# Fitting a nanobody to a Nudix hydrolase domain

A tryptophan, set in a strand near a histidine and a tyrosine, marks this site on a Nudix hydrolase domain-containing protein from Bacilli. Beside it lie a largely hydrophobic loop and a stretch of charged strand. All structures and binding outcomes here are computed predictions rather than measurements.

Target: MFIVNVEAAINHEGKWLVIERSQKEEHAGGMLSLVGGTVELGQQPVEILESNLKREVLEEVDVEIKNVNYLYSSAFVTDKNEHVLNIVFLCEYKSGIAYPKSPDEVEDVKWMSSDQIERHSKAPVYLKESIKQAELKISLTR

Starting nanobody: EVQLVESGGGVVQPGGSLRLSCVASRILPHFWQMAWYRQTPGNQRDWLATIISSGETAYADSVKGRFTVSRDNAKNTVYLQMNSLRPEDTALYYCRDNFGDYWGQGTLVTVSS

Predicted complex (target, then binder):
Amino acid sequence: MFIVNVEAAINHEGKWLVIERSQKEEHAGGMLSLVGGTVELGQQPVEILESNLKREVLEEVDVEIKNVNYLYSSAFVTDKNEHVLNIVFLCEYKSGIAYPKSPDEVEDVKWMSSDQIERHSKAPVYLKESIKQAELKISLTR
Amino acid sequence: EVQLVESGGGVVQPGGSLRLSCVASRILPHFWQMAWYRQTPGNQRDWLATIISSGETAYADSVKGRFTVSRDNAKNTVYLQMNSLRPEDTALYYCRDNFGDYWGQGTLVTVSS
Repeated sequence: MFIVNVEAAINHEGKWLVIERSQKEEHAGGMLSLVGGTVELGQQPVEILESNLKREVLEEVDVEIKNVNYLYSSAFVTDKNEHVLNIVFLCEYKSGIAYPKSPDEVEDVKWMSSDQIERHSKAPVYLKESIKQAELKISLTR
Repeated sequence: EVQLVESGGGVVQPGGSLRLSCVASRILPHFWQMAWYRQTPGNQRDWLATIISSGETAYADSVKGRFTVSRDNAKNTVYLQMNSLRPEDTALYYCRDNFGDYWGQGTLVTVSS
């Protein structure tokens, strides 16, 4: 059984919305990540990934997104032997103030270029990879 | 080079008020999203309030209802009006251009009797 996680690579004017994870998080506290969360069954039985992603982004950083498109996926196993399917979406900023709306989960919100992310000591490899894939996709479609 | 300069800090009694200002040294291309943070010794900077170019604002729960952020785009300035100050509001206060990632040097606010 997979836990399904969704993440948003949100672009605005060439920069990416990145959060600093709260120190209160069990895993990767203080590290940078994309906004996202675990998919939960809601009242809507269709477009579950997109609706969960939009909800997570709005709840964590109070941002609305548009042009939500699949980018790529990966899988890993947690230290509790949980199988996770992580799905990354390429998104565009639509509206809202990006701030730490859920302070138990988000310590800070940052707008970073791909170069800034690549050089950042708190940016894990999987964040850097997601942004590289997003930049590549933008360059091929625009 | 861009510099953000905070001013208006000082010593005030509990229940008092202060108004902080943050002036950019020149017009920022991304004067879109400006924020206030504060820091106590040994701790990370805490986000307090953000204002975007449209005038929309957001506040941390700890200051909502007591602090008001505003901006004067003609003067390239943001303000933080702080009312009903408490001793726990004592901190070094910073302004930030969140999109350009510029920080000011900070202005000290001390709330004590």

Numbering is sequential along each chain. Each mutant carries swaps in the template, the best nanobody so far.

## The aromatic cluster and the hydrophobic loop

The first mutant changes Trp32 to Phe in CDR1 and Thr57 to Ala in CDR2. Trp32 rests on the target's aromatic cluster of His12, Tyr93 and Trp111, while Thr57 grazes target Ile97. Predicted affinity holds steady, and the template stays. Both new residues keep the old contacts, suggesting that a smaller ring can cover the cluster.

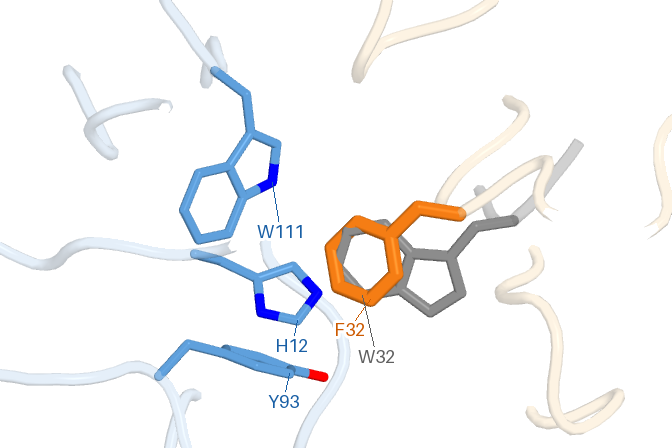
Trp32 to Phe, with the old side chain gray, the new one orange, and target His12, Tyr93 and Trp111 blue. Dashes in these pictures mark polar contacts in a single prediction; only those that persist from model to model count as bonds in the text.

Next come Glu56 to Tyr in CDR2 and Asn98 to Ser in CDR3. Glu56 lies against target Ile97, and Asn98 brushes target Trp111. The prediction is strongly unfavorable. No reliable complex emerges, so contacts cannot explain the loss.

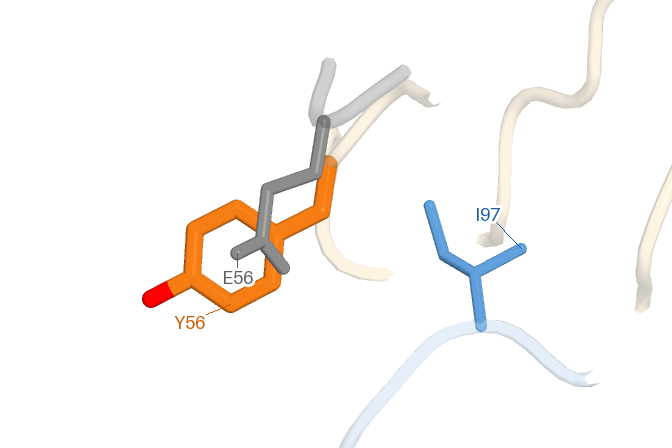
Glu56 to Tyr beside target Ile97.

Thr50 to Ile and Ala58 to Ile enlarge CDR2 residues that touch target Ile97, with Ala58 also meeting target Tyr99. This mutant is expected to gain affinity and becomes the template. The isoleucines keep those partners and probably bury more of the hydrophobic loop. In CDR3, Asn98 gains hydrogen bonds to the target backbone at Val109 and Trp111, while Phe99 reaches target Glu13 but loses its backbone bond to target Lys15.

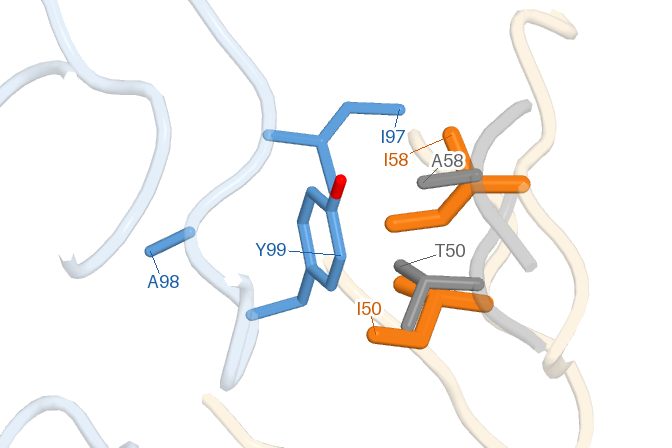
Thr50 to Ile and Ala58 to Ile with target Ile97, Ala98 and Tyr99.

In CDR1, His30 to Tyr now accompanies Trp32 to Phe. His30 has no lasting target contact, and Trp32 covers the cluster. Predicted affinity rises, and both swaps enter the template. Phe32 keeps the same partners and Tyr30 finds no steady one here, leaving the gain unexplained.

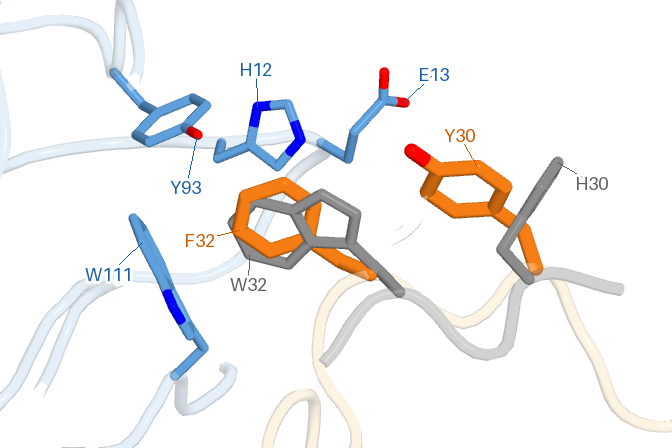
His30 to Tyr and Trp32 to Phe with target His12, Glu13, Tyr93 and Trp111.

Ile50 to Phe and Glu56 to Met both alter neighbors of target Ile97. Following these swaps, modelled binding is about the same, and neither is kept. Met56 still touches that isoleucine, while Phe50 also reaches target Tyr99 and Pro100. The loop seems to accept extra bulk without rewarding it.

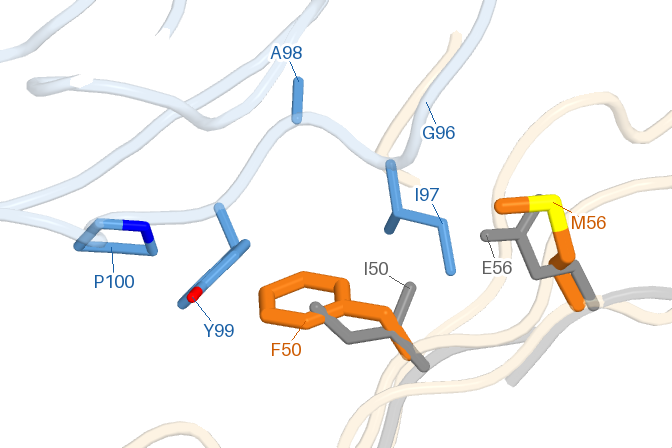
Ile50 to Phe and Glu56 to Met along target Gly96 through Pro100.

Phe32 to Gln and Gln33 to Trp move the aromatic ring one position along CDR1. Phe32 sits on the cluster, and Gln33 hydrogen-bonds to the backbone of target Ala98. For this mutant, predicted affinity declines sharply. Gln32 bonds to target His12 and Glu13, while Trp33 lies against target Tyr93, Ile97, Ala98 and Trp111. These contacts apparently cannot replace the original ring packing and the lost bonds from Gln33 and binder Asn98 to the target backbone.

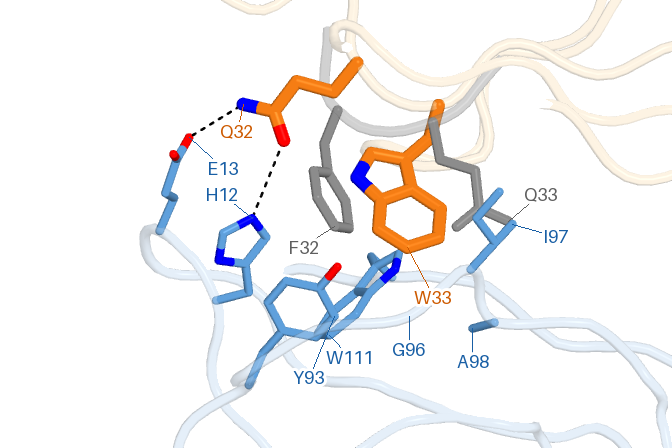
Phe32 to Gln and Gln33 to Trp with target His12, Glu13, Tyr93, Ala98 and Trp111.

## CDR3 and its neighbors around the strands

Ile58 to Trp is paired with Phe99 to Ser. Ile58 touches target Ile97 and Tyr99, and the binder's Phe99 meets target His12, Lys15 and Trp111. The pair is predicted to be highly unfavorable, with no dependable binding arrangement. Tryptophan may crowd the loop, serine may leave the strands uncovered, or both.

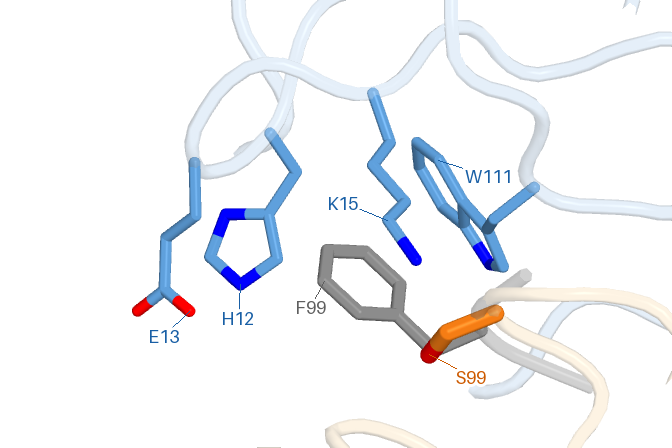
Phe99 to Ser with target His12, Glu13, Lys15 and Trp111.

Phe32 to Trp and Phe99 to Tyr enlarge rings that share target His12 and Trp111. The mutant is expected to lose much affinity. Both rings keep their main partners, and the new tyrosine even hydrogen-bonds to target His12, so the contacts offer no clear cause. Burying its hydroxyl may cost more than those bonds return, though the swap is not tested alone.

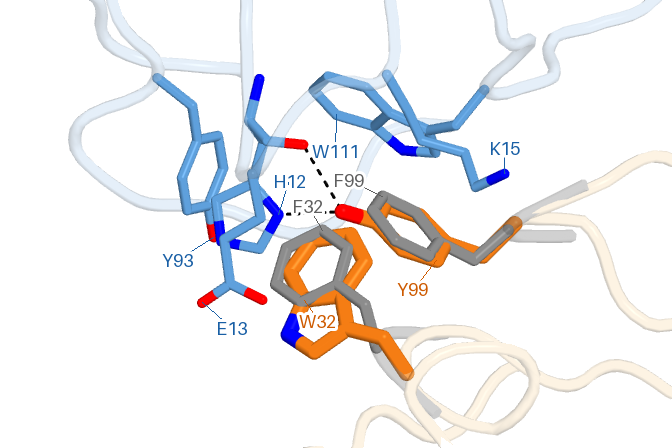
Phe32 to Trp and Phe99 to Tyr with target His12, Lys15, Tyr93 and Trp111.

Ser53 to Asp in CDR2 comes with Asn98 to Tyr. Ser53 has no stable partner, whereas Asn98 bonds to the backbone of target Val109 and Trp111. Computed affinity goes up, and both swaps join the template. Tyr98 keeps the backbone pairing with target Trp111 and leans on target Val109, whose backbone now bonds to binder Arg96. This added packing may outweigh a lost contact between framework Trp47 and target Pro100. Asp53 makes no steady contact but could contribute indirectly.

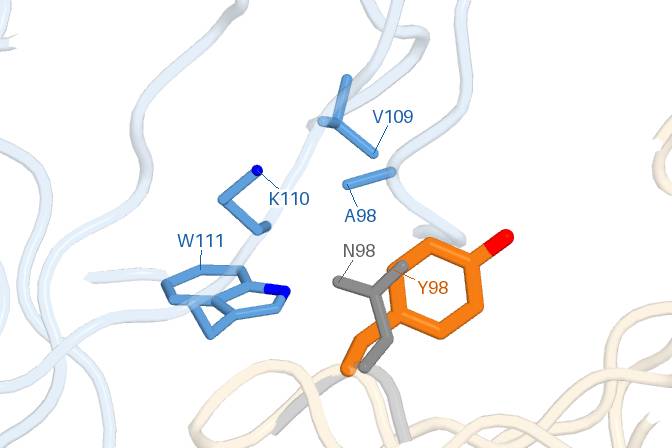
Asn98 to Tyr with target Ala98, Val109, Lys110 and Trp111.

In CDR2, Ile52 to Leu and Ile58 to Ala reshape residues resting on target Ile97, the latter also on target Tyr99. The modelled complex shows severely impaired binding and no trustworthy orientation. Alanine probably gives up useful bulk, and leucine's different branching may fit poorly.

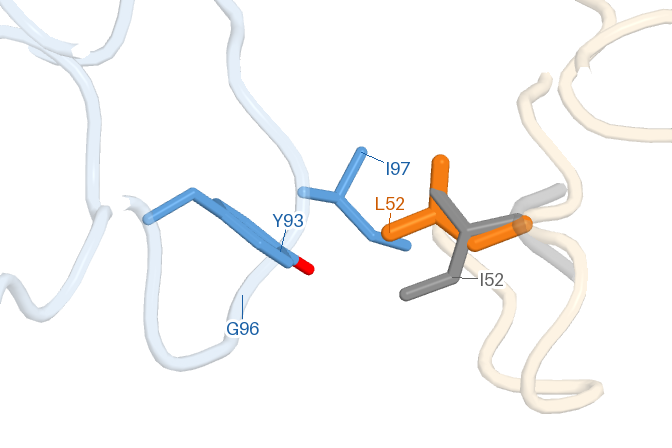
Ile52 to Leu, overlaid on the template's pose, with target Tyr93, Gly96 and Ile97.

Gly100 to Arg and Asp101 to Ile follow in CDR3. The backbone of Gly100 bonds to target Trp111 and Gln116, and Asp101 forms a salt bridge with target Lys110. Predicted affinity falls steeply, and the nanobody cannot be placed reliably. Arginine may resist a backbone shape that glycine allows, while isoleucine cannot pair with the lysine's charge.

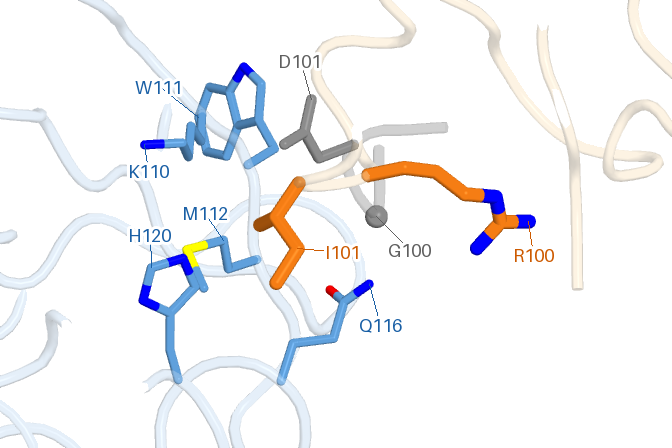
Gly100 to Arg and Asp101 to Ile with target Lys110, Trp111 and Gln116.

Tyr98 to His and Phe99 to Ile replace adjacent rings, the first against target Val109 and the second against target His12, Glu13, Lys15 and Trp111. The prediction is unfavorable. His98 bonds to the backbone of target Val109 as binder Arg96 lets go of it, and Ile99 reaches only target Lys15 and Trp111. Reduced packing is a plausible cause.

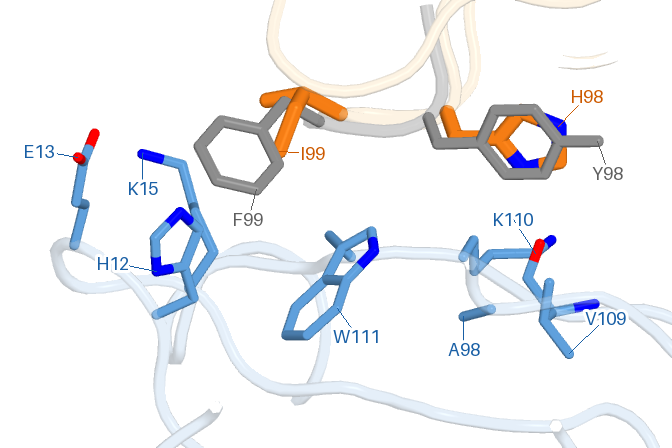
Tyr98 to His and Phe99 to Ile with target His12, Lys15, Val109 and Trp111.

Another mutant combines Tyr98 to Ile with Tyr102 to Asn. Tyr98 lies along target Val109 and Trp111, while Tyr102 only skims target Gln116. This mutant is expected to lose affinity. Ile98 preserves the old contacts, but Asn102 has no steady partner and binder Gly100 loses its bonds to target Trp111 and Gln116. One or both tyrosines may help hold CDR3 in shape.

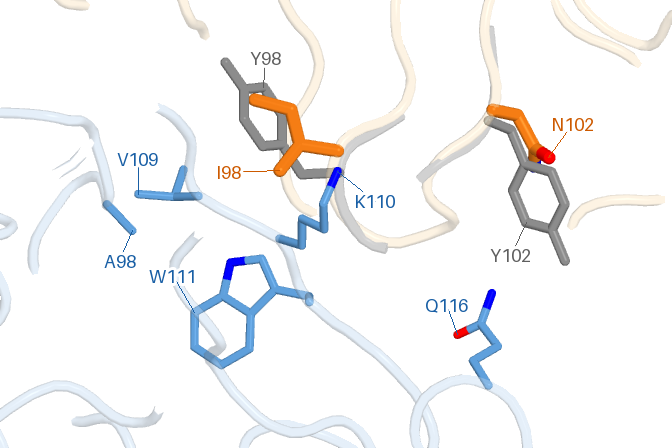
Tyr98 to Ile and Tyr102 to Asn with target Val109, Trp111 and Gln116.

## Across the cluster, loop and charged strand

Phe32 to Ile and Ile52 to Phe exchange the side chains facing the cluster and target Ile97. Computed affinity drops a long way, leaving no credible complex to inspect. The cluster may need a flat ring, and position 52 may lack room for one.

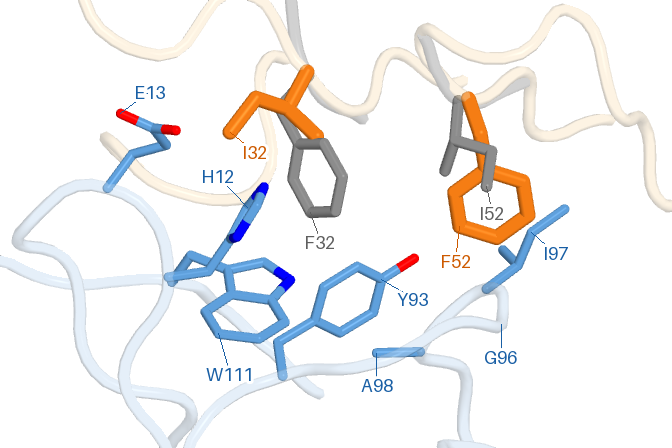
Phe32 to Ile and Ile52 to Phe, overlaid on the template's pose, with target His12, Tyr93, Ile97 and Trp111.

Ile50 to Val shortens a contact with target Ile97. Alongside it, Arg96 to Glu changes a CDR3 residue that forms a salt bridge with target Asp108, bonds to target Val109 and sits near target Lys110. Following these swaps, predicted binding is greatly impaired and the geometry uncertain. Repulsion from the aspartate may outweigh any attraction to the lysine, and valine may also sacrifice packing.

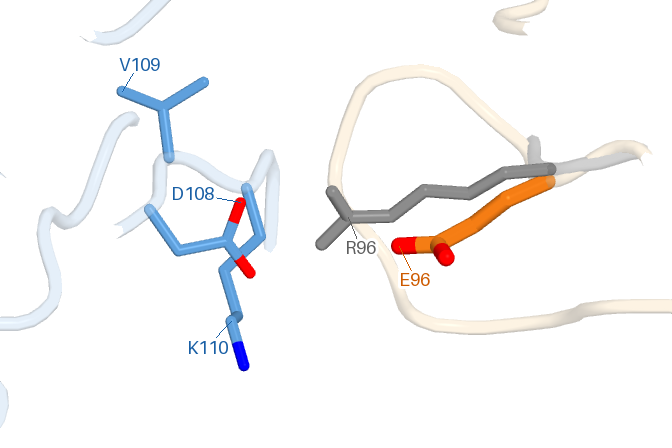
Arg96 to Glu, overlaid on the template's pose, with target Asp108, Val109 and Lys110.

Phe32 to Leu and Ile52 to Arg again alter the contacts with the cluster and target Ile97. Predicted affinity declines greatly. Arg52 still touches that isoleucine and bonds to target Tyr93, but Leu32 leaves the cluster and merely grazes target Glu13. Binder Tyr98 also loses its hold on the strand, suggesting that the disturbance spreads across the interface.

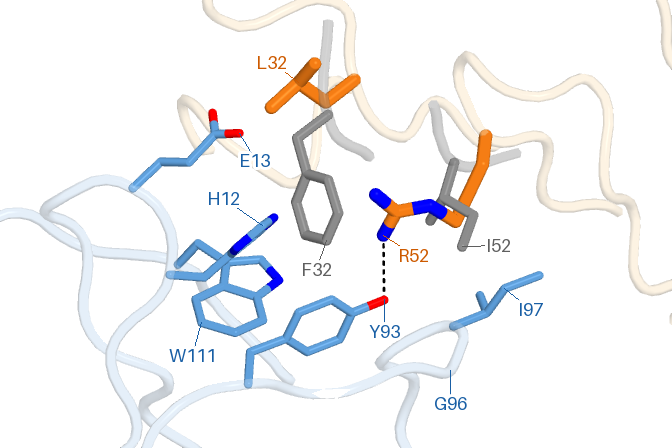
Phe32 to Leu and Ile52 to Arg with target Glu13, Tyr93, Ile97 and Trp111.

## The whole interface

The best design carries His30 to Tyr, Trp32 to Phe, Thr50 to Ile, Ser53 to Asp, Ala58 to Ile and Asn98 to Tyr. It is predicted to bind far better than the starting nanobody, through a confidently modelled interface in which Tyr30 touches target Glu13.

Final nanobody: EVQLVESGGGVVQPGGSLRLSCVASRILPYFFQMAWYRQTPGNQRDWLAIIIDSGETIYADSVKGRFTVSRDNAKNTVYLQMNSLRPEDTALYYCRDYFGDYWGQGTLVTVSS

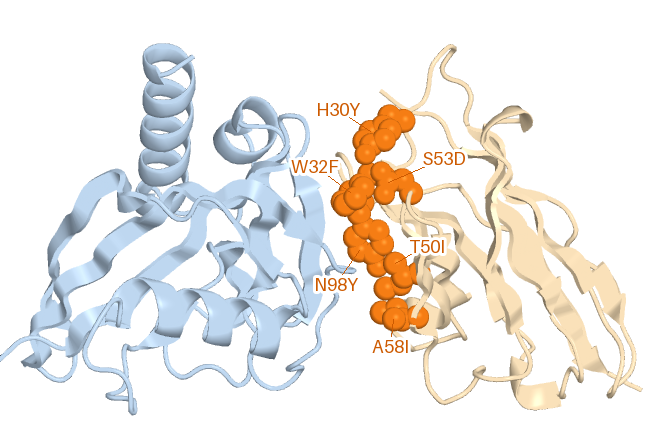
The final complex, with the target pale blue, the nanobody pale orange and side chains that differ from the start as orange spheres.

The predictions favor phenylalanines at binder positions 32 and 99 around target His12 and Trp111, and isoleucines at 50, 52 and 58 around target Ile97, with Gln33 bonding to that loop's backbone. Along the charged strand, they favor Tyr98 against target Val109, backbone pairing from Tyr98 and Gly100 to target Trp111, and salt bridges from Arg96 to target Asp108 and from Asp101 to target Lys110.

They disfavor mutants that remove the ring at 32 or 99, replace Ile52 or Tyr98, or break those salt bridges, and new hydrogen bonds alone do not ensure a predicted gain. Because every swap comes with a partner, each single-position preference remains an inference.